# Point mutations in a nanobody against a bacterial S4 domain protein

The target was a bacterial RNA-binding S4 domain-containing protein, and the binder a 119-residue nanobody (VHH). All structures and binding effects described here were computed, and none was measured.

Target sequence: MNEVRIKDAYIKLDQALKLSGACDLGSDAKYAIQGGKVSVNGEVEERRGRKLHPGDCFSFDGHDYRIVGA

Starting nanobody: QVQLVESGGGLVQAGGSLRLSCAASGYTSSIDTMGWYRQAPGKERELVAGIILSDGYTYYADSVKGRFTISRDNAKNTVYLQMNSLKPEDTAVYYCAAITPYPPIYTYWGQGTQVTVSS

The predicted pose of the binder on its target:
Amino acid sequence: MNEVRIKDAYIKLDQALKLSGACDLGSDAKYAIQGGKVSVNGEVEERRGRKLHPGDCFSFDGHDYRIVGA
Amino acid sequence: QVQLVESGGGLVQAGGSLRLSCAASGYTSSIDTMGWYRQAPGKERELVAGIILSDGYTYYADSVKGRFTISRDNAKNTVYLQMNSLKPEDTAVYYCAAITPYPPIYTYWGQGTQVTVSS
């Protein structure tokens, strides 16, 4: 499982996709999320602004990611 | 499998308090995070509060910070939501959730408990 380290209390899902390297461009993250290709905590998430806190997990393109704090 | 049993909902006047409880049973060693979510009619389900069971780290939605407190018992199988200074906009069905992050990533949900705050 890949880790995404954040300094703030949360990160938005579209920002998390970019920060993790799962998506290189913001438009790719928009397509992935709104296209139903991203899951948060095992459930499909279509909101780009979904807040992710430490302990939250997301999945895209066969890879799993976990948000971790500083 | 994990089962979640919620209790503590009800009707309360604005400014009042309620305490919700969520007891986890079954394969509870797989749970990494527990939390509370809520859903008002016609709205999407939203985070209220969460706690990471391994280290006790807590986090809250901005709308409830300073008013709600999530906590857990010593065995880490029960989490609580202390809701103070309740407002009519806190009216919702409150759901307990447990996240199991190891493959597969999965969320278990409780049945929901109604909280109604009258003005």
């Amino acid at each position: 499982m890949n880790e995404v380290r954040i300094k703030d209390a949360y990160i938005k899902l579209d920002q998390a996709l970019k920060l993790s390297g799962a998506c290189d461009l913001g438009s790719d993250a928009k397509y992935a999320i709104q296209g139903g290709k991203v899951s948060v905590n095992g459930e499909v998430e279509e909101r780009r602004g979904r807040k992710l806190h430490p302990g939250d997990c997301f999945s895209f393109d066969g890879h799993d990611y976990r948000i971790v704090g500083a | 499998q994990v089962q979640l049993v919620e209790s503590g909902g009800g009707l309360v006047q604005a400014g009042g308090s309620l305490r919700l409880s969520c007891a986890a049973s079954g394969y509870t060693s797989s749970i990494d995070t527990m939390g509370w979510y809520r859903q008002a009619p016609g709205k999407e389900r939203e985070l209220v509060a969460g706690i990471i069971l391994s280290d006790g780290y807590t986090y809250y939605a901005d709308s409830v910070k300073g008013r709600f407190t999530i906590s857990r018992d010593n065995a880490k199988n029960t989490v609580y939501l202390q809701m103070n200074s309740l407002k009519p906009e806190d009216t919702a069905v409150y759901y307990c959730a447990a996240i199991t992050p190891y493959p597969p990533i999965y969320t278990y949900w409780g049945q929901g408990t109604q909280v109604t705050v009258s003005s």

In the starting model, with each chain numbered sequentially, CDR3 residue I105 packed against target M1, N41, C57 and D64. Binder I99 rested on target N41, whose backbone hydrogen-bonded to binder T107. In CDR2, I52 and Y57 lay against target P54, and Y59 against target H53. Salt bridges joined CDR1 D32 to target R66, and framework E44 and R45 to target R47 and E43, respectively. Framework W109 also hydrogen-bonded to target E43.

Each design added one nanobody mutation to the parent, the best sequence at that point, and was compared with it.

## 1. P101L

Leucine replaced CDR3 residue P101, which grazed target M1 and C57. The design underperformed in silico and was dropped. L101 brushed the same residues and target R66, so the larger side chain may have cost proline's rigidity without finding firm packing here.

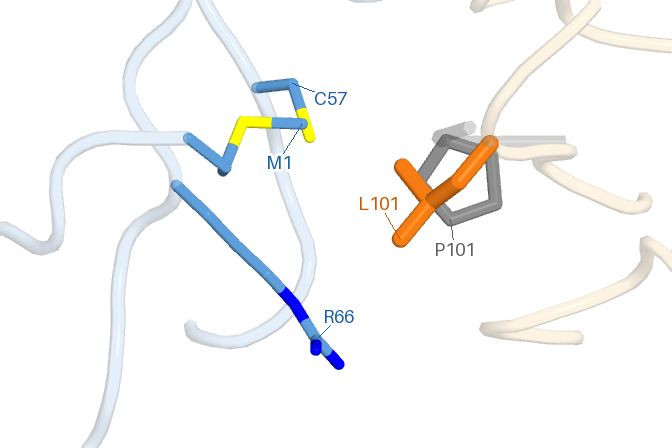
P101L near target M1, C57 and R66, with the old side chain gray, the new one orange and target residues blue. Dashes in these pictures mark polar contacts in a single prediction; the discussion ignores those that don't recur across predictions.

## 2. I52V

I52 in CDR2, packed against target P54, was shortened to valine. Predicted binding was essentially unchanged, and the parent was kept. V52 only skimmed target P54, G55 and R66, a looser contact that this background apparently could accommodate.

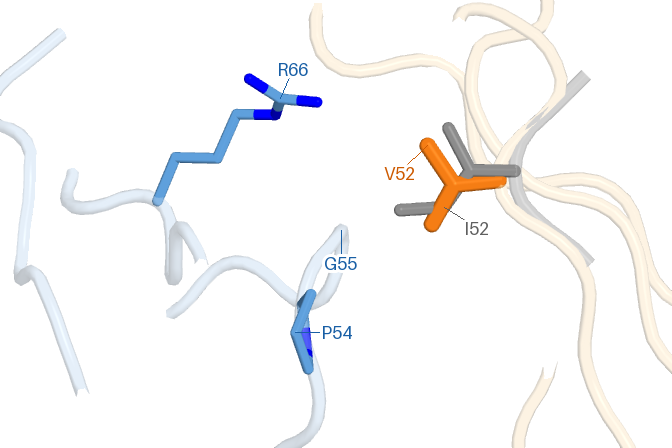
I52V with target P54, G55 and R66.

## 3. Y106P

Proline was substituted for CDR3 residue Y106, which lightly touched target N41. The design ranked far worse and was discarded. No reliable pose emerged. Proline restricts the backbone and lacks an amide hydrogen, so it may have distorted the segment carrying binder I105 and T107.

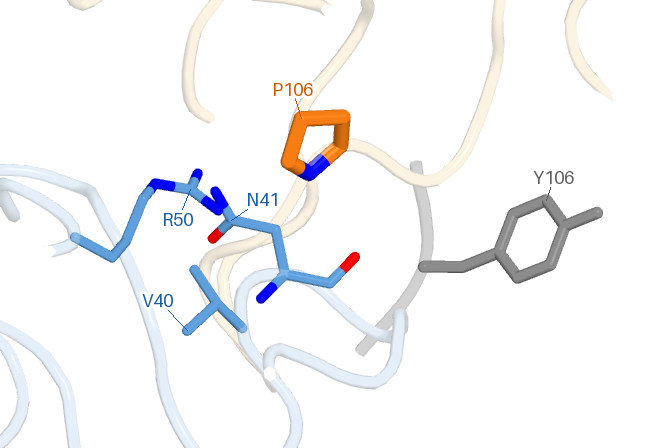
Y106P superimposed on the parent's pose, with target V40, N41 and R50.

## 4. P104R

P104 in CDR3, which had no consistent contact with the target, became arginine. The modelled interaction got stronger, and this design became the parent. R104 made no lasting contact either, and the backbone-to-backbone hydrogen bond between binder T107 and target N41 was lost. The contacts do not explain the gain, although removing proline may have let the loop settle differently.

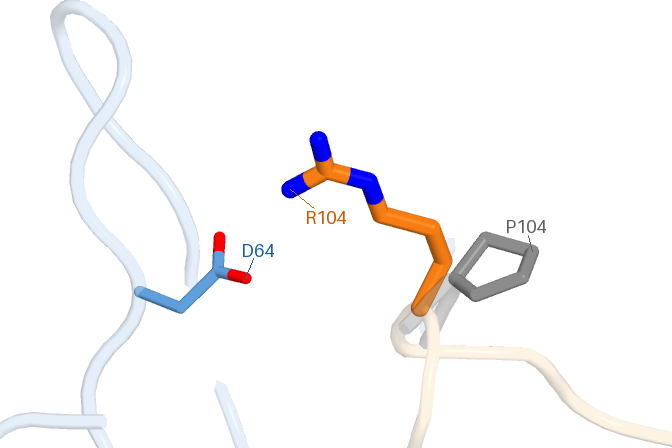
P104R with target D64.

## 5. I105E

Glutamate replaced CDR3 residue I105, which packed against target M1, N41, C57 and D64. The mutation was predicted to be severely damaging and was not kept. The complex could not be modelled with confidence. A carboxylate would probably be costly to bury against methionine and cysteine, and could be repelled by target D64.

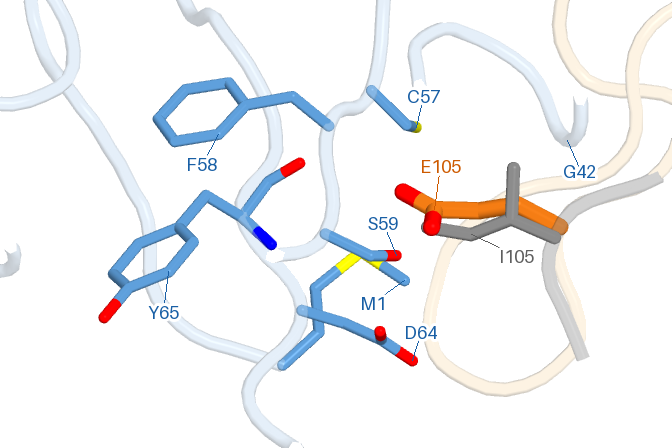
I105E overlaid on the parent's pose, with target M1, G42, C57, F58, S59, D64 and Y65.

## 6. T33L

T33 in CDR1, in marginal contact with target G55, was changed to leucine. The design greatly underperformed the parent in silico and was set aside. Its placement on the target was uncertain. Leucine may be too bulky for this approach to the target backbone, or threonine's hydroxyl may matter.

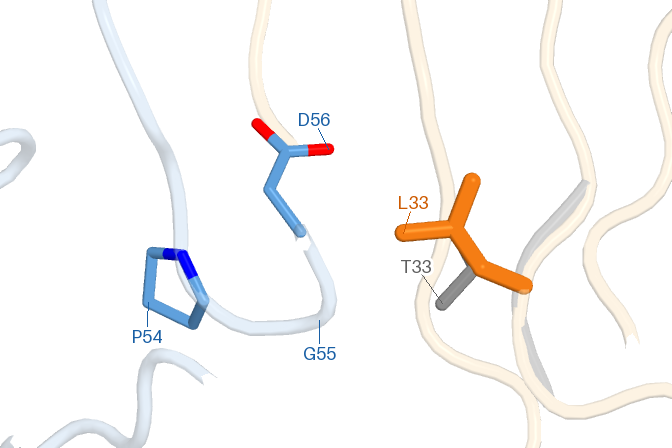
T33L placed on the parent's pose, with target P54, G55 and D56.

## 7. I105W

Tryptophan was introduced at I105, the CDR3 residue lying against target M1, N41, C57 and D64. Predicted binding was much weaker, so isoleucine stayed. No dependable pose was found. Taken with I105E, this suggests that the site needs a side chain that is compact as well as nonpolar.

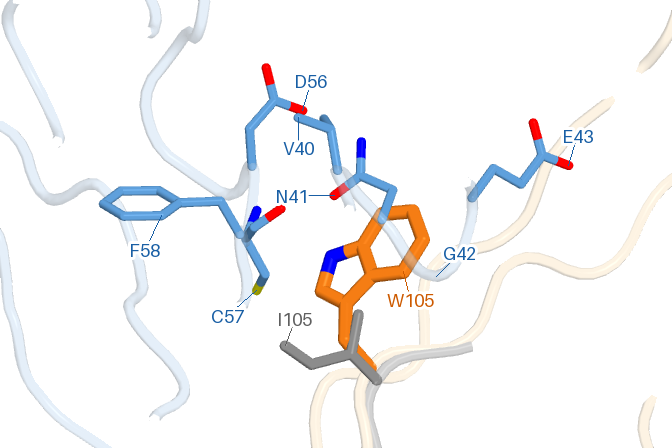
I105W superimposed on the parent's pose, with target V40, N41, G42, E43, D56, C57 and F58.

## 8. I52V

Valine again replaced CDR2 residue I52, which in the P104R parent packed against both target P54 and G55. This time the design ranked far worse, and it was dropped. The model gave no trustworthy binding mode. Because the same mutation was neutral in design 2, the interface may have come to depend more on isoleucine's reach after P104R.

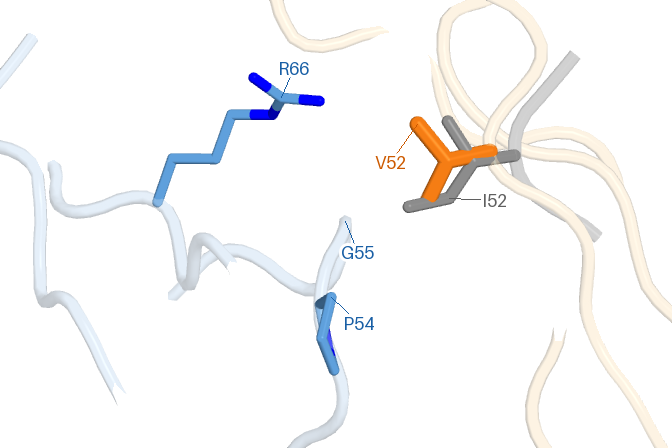
I52V beside target P54, G55 and R66.

## 9. R104W

R104 in CDR3, still without a persistent target contact, was exchanged for tryptophan. The exchange was predicted to be tolerated, with no clear gain, and arginine was retained. W104 also found no steady partner. That such different side chains ranked alike suggests the benefit of P104R came from losing proline rather than adding charge.

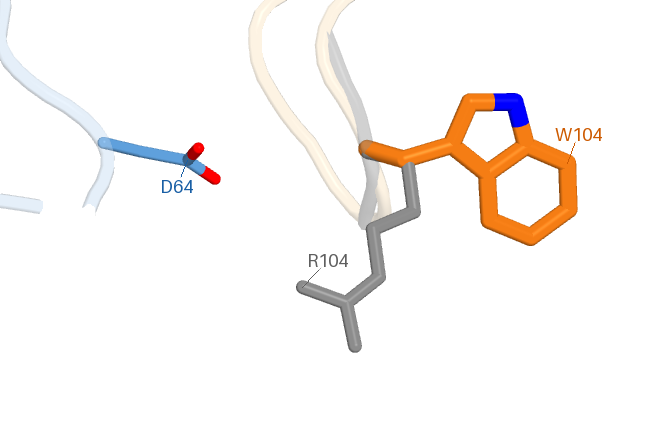
R104W with target D64.

## 10. Y59L

CDR2 residue Y59, which lay against target H53, became leucine. The modelled interaction got much weaker, and the parent stood. The binder's position could not be established reliably. A flat aromatic ring probably complements the histidine better than a shorter, branched side chain does.

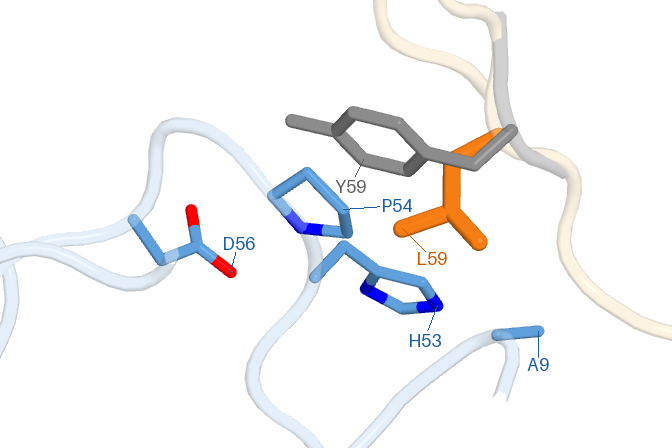
Y59L overlaid on the parent's pose, with target A9, H53, P54 and D56.

## 11. P101L

Leucine was tested at CDR3 position 101 in the P104R background, where P101 packed against target M1. The design outperformed the parent in silico and replaced it.

L101 kept the M1 contact. Framework L47 gained packing against target H53, and W109 against target E43, while binder D62 lost a salt bridge to target K51 and binder Y102 lost its packing on M1. These scattered changes suggest a shift in how the nanobody sat. Given design 1, the benefit appeared to depend on the earlier change at position 104.

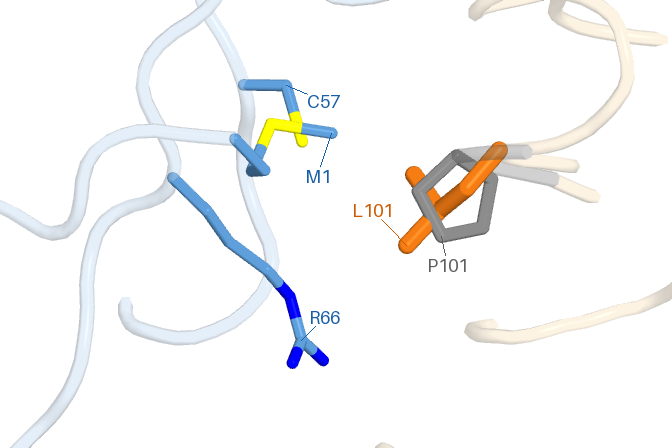
P101L beside target M1, C57 and R66.

## 12. I99L

I99 in CDR3, resting on target N41, was changed to its isomer leucine. The mutation was predicted to be advantageous and was carried forward with P104R and P101L. L99 packed on the same residue, so the contacts offer no clear explanation. Moving the branch point away from the backbone may have eased the fit.

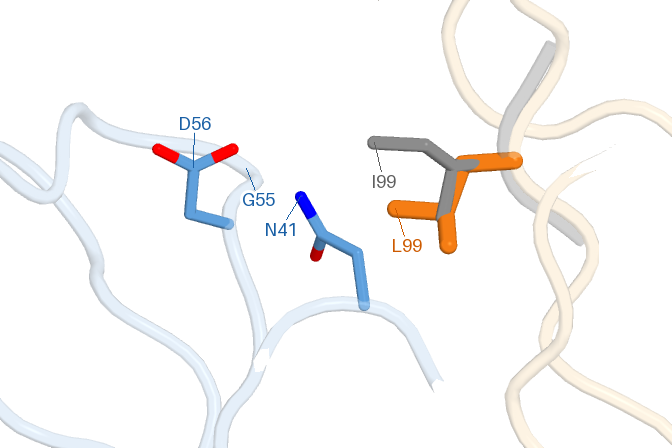
I99L with target N41, G55 and D56.

## 13. Y106K

Lysine replaced Y106, the CDR3 residue grazing target N41. The design ranked about level with the parent and was not adopted. K106 touched N41 just as lightly, and binder T107 regained its backbone-to-backbone hydrogen bond with that residue, without evident benefit. The aromatic ring seemed dispensable here.

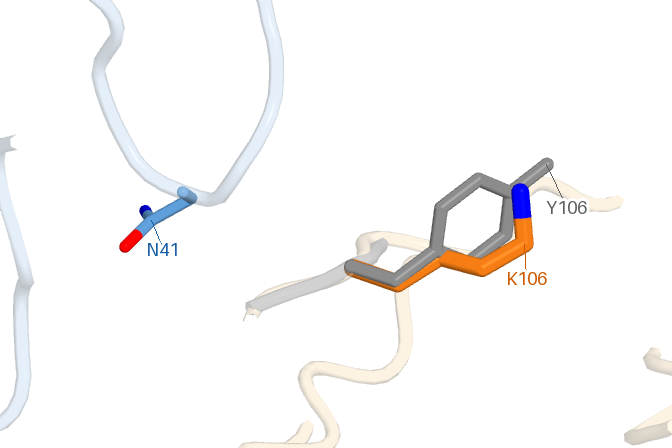
Y106K with target N41.

## 14. Y59L

In the parent carrying P104R, P101L and I99L, leucine was substituted for CDR2 residue Y59, still packed against target H53. Predicted binding was weaker, and tyrosine was kept. L59 maintained contact with H53 and binder T33 gained a hydrogen bond to target R66, but binder I52 lost its packing on target G55. The penalty was milder than in design 10, yet both results suggest that tyrosine seats CDR2 better.

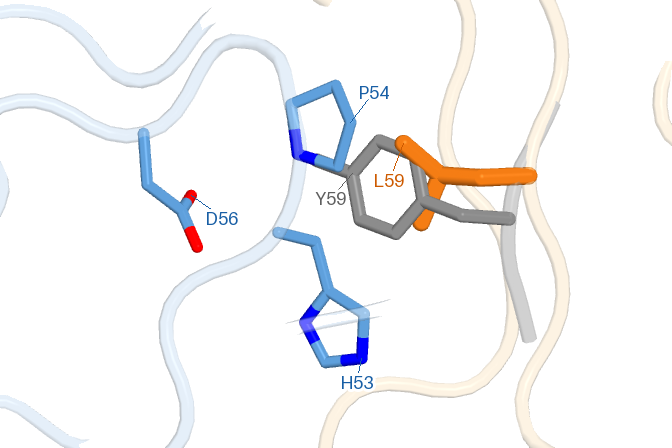
Y59L with target H53, P54 and D56.

## 15. S54G

S54 in CDR2, which made no sustained target contact, was reduced to glycine. The modelled interaction changed little, and the parent was retained. G54 likewise engaged nothing, consistent with a position outside the interface.

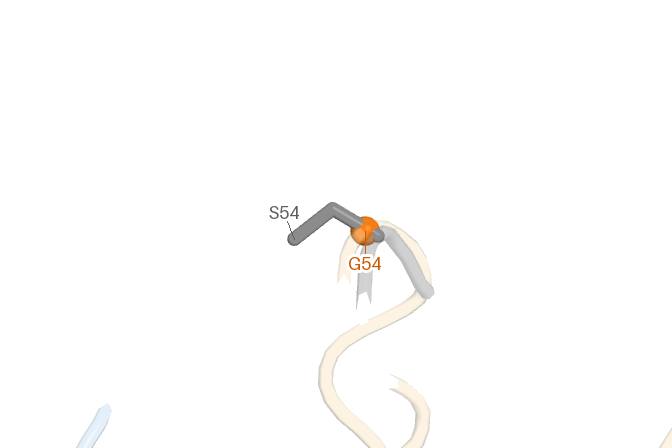
S54G, with no target residue near enough to be drawn.

## 16. I52W

Tryptophan replaced CDR2 residue I52, which covered target P54 and G55. The design fell far below the parent in silico and was discarded. No convincing pose was obtained, plausibly because the indole was too large to lie between CDR2 and the target backbone.

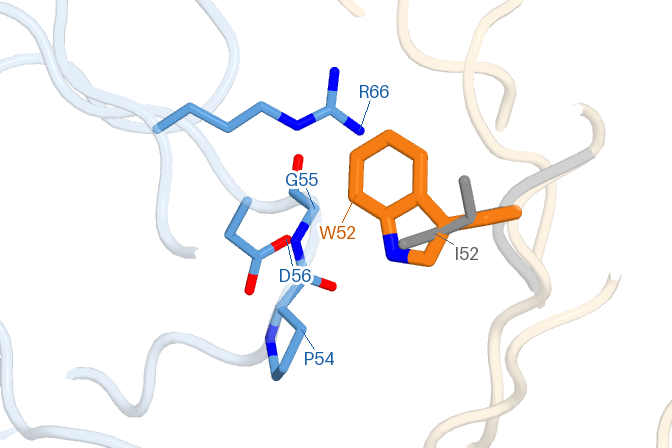
I52W placed on the parent's pose, with target P54, G55, D56 and R66.

## 17. I52L

I52, the CDR2 contact for target P54 and G55, was changed to leucine. Predicted binding stayed about the same, so isoleucine remained. L52 preserved both contacts. Alongside the valine and tryptophan results, this suggests that size mattered more than branching, at least once P104R was present.

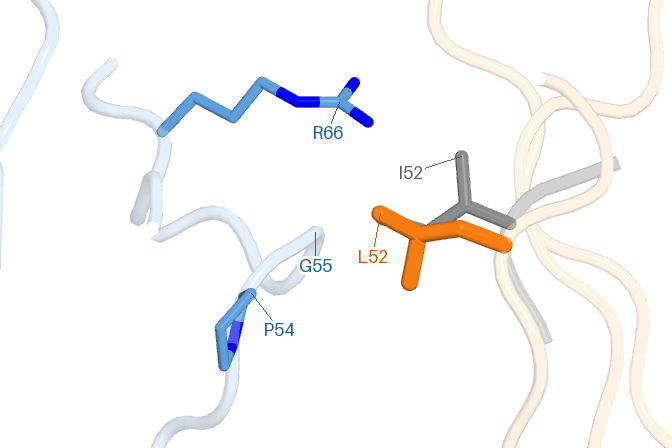
I52L with target P54, G55 and R66.

## 18. Y106H

Histidine was substituted for CDR3 residue Y106, which lay just within reach of target N41. The mutation was predicted to be neutral and was not carried forward. H106 made the same slight contact. With lysine also tolerated, the effect of proline in design 3 probably arose from the backbone.

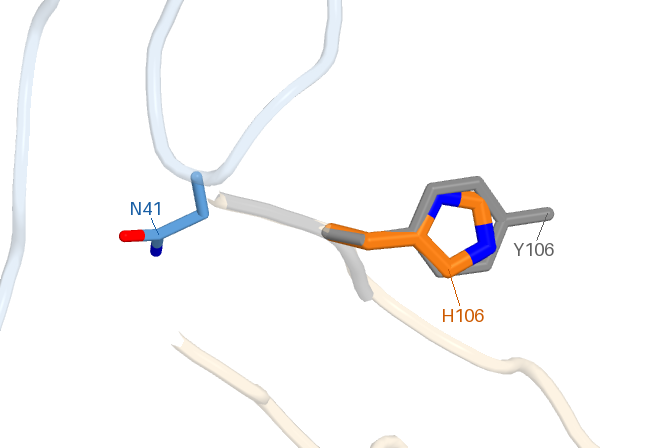
Y106H with target N41.

## The final design and the target's preferences

Design 12, combining I99L, P101L and P104R, was the best overall. It ranked far better than the starting nanobody, and its interface was predicted with confidence.

Final nanobody: QVQLVESGGGLVQAGGSLRLSCAASGYTSSIDTMGWYRQAPGKERELVAGIILSDGYTYYADSVKGRFTISRDNAKNTVYLQMNSLKPEDTAVYYCAALTLYPRIYTYWGQGTQVTVSS

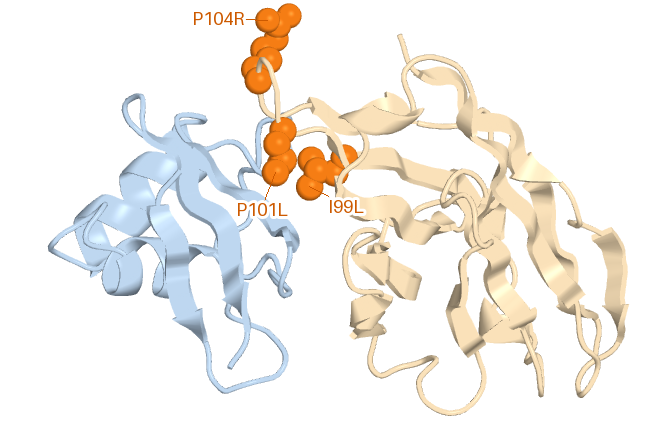
The final complex, with the target pale blue, the binder pale orange and side chains that differ from the start as orange spheres.

The predictions favor compact aliphatic side chains at the main packing sites: isoleucine at binder position 105 against target M1, N41, C57 and D64, leucine at 99 against target N41, and isoleucine or leucine at 52 over target P54 and G55. They prefer tyrosine to leucine at 59, facing target H53. Leucine at 101, near target M1, was favored only after proline 104 had been replaced. Position 104 accepted arginine or tryptophan, 106 lysine or histidine, and 54 glycine.

The final model also included salt bridges from binder D32 and E44 to target R66 and R47, and hydrogen bonds from binder T107 and W109 to target N41 and E43. Binder Y57 packed on target P54, and binder L47 on target H53. None of these binder residues was mutated, so their importance was untested.

The predictions argue against glutamate at binder position 105, tryptophan at 52 or 105, leucine at 33, proline at 106, and valine at 52 once P104R is present.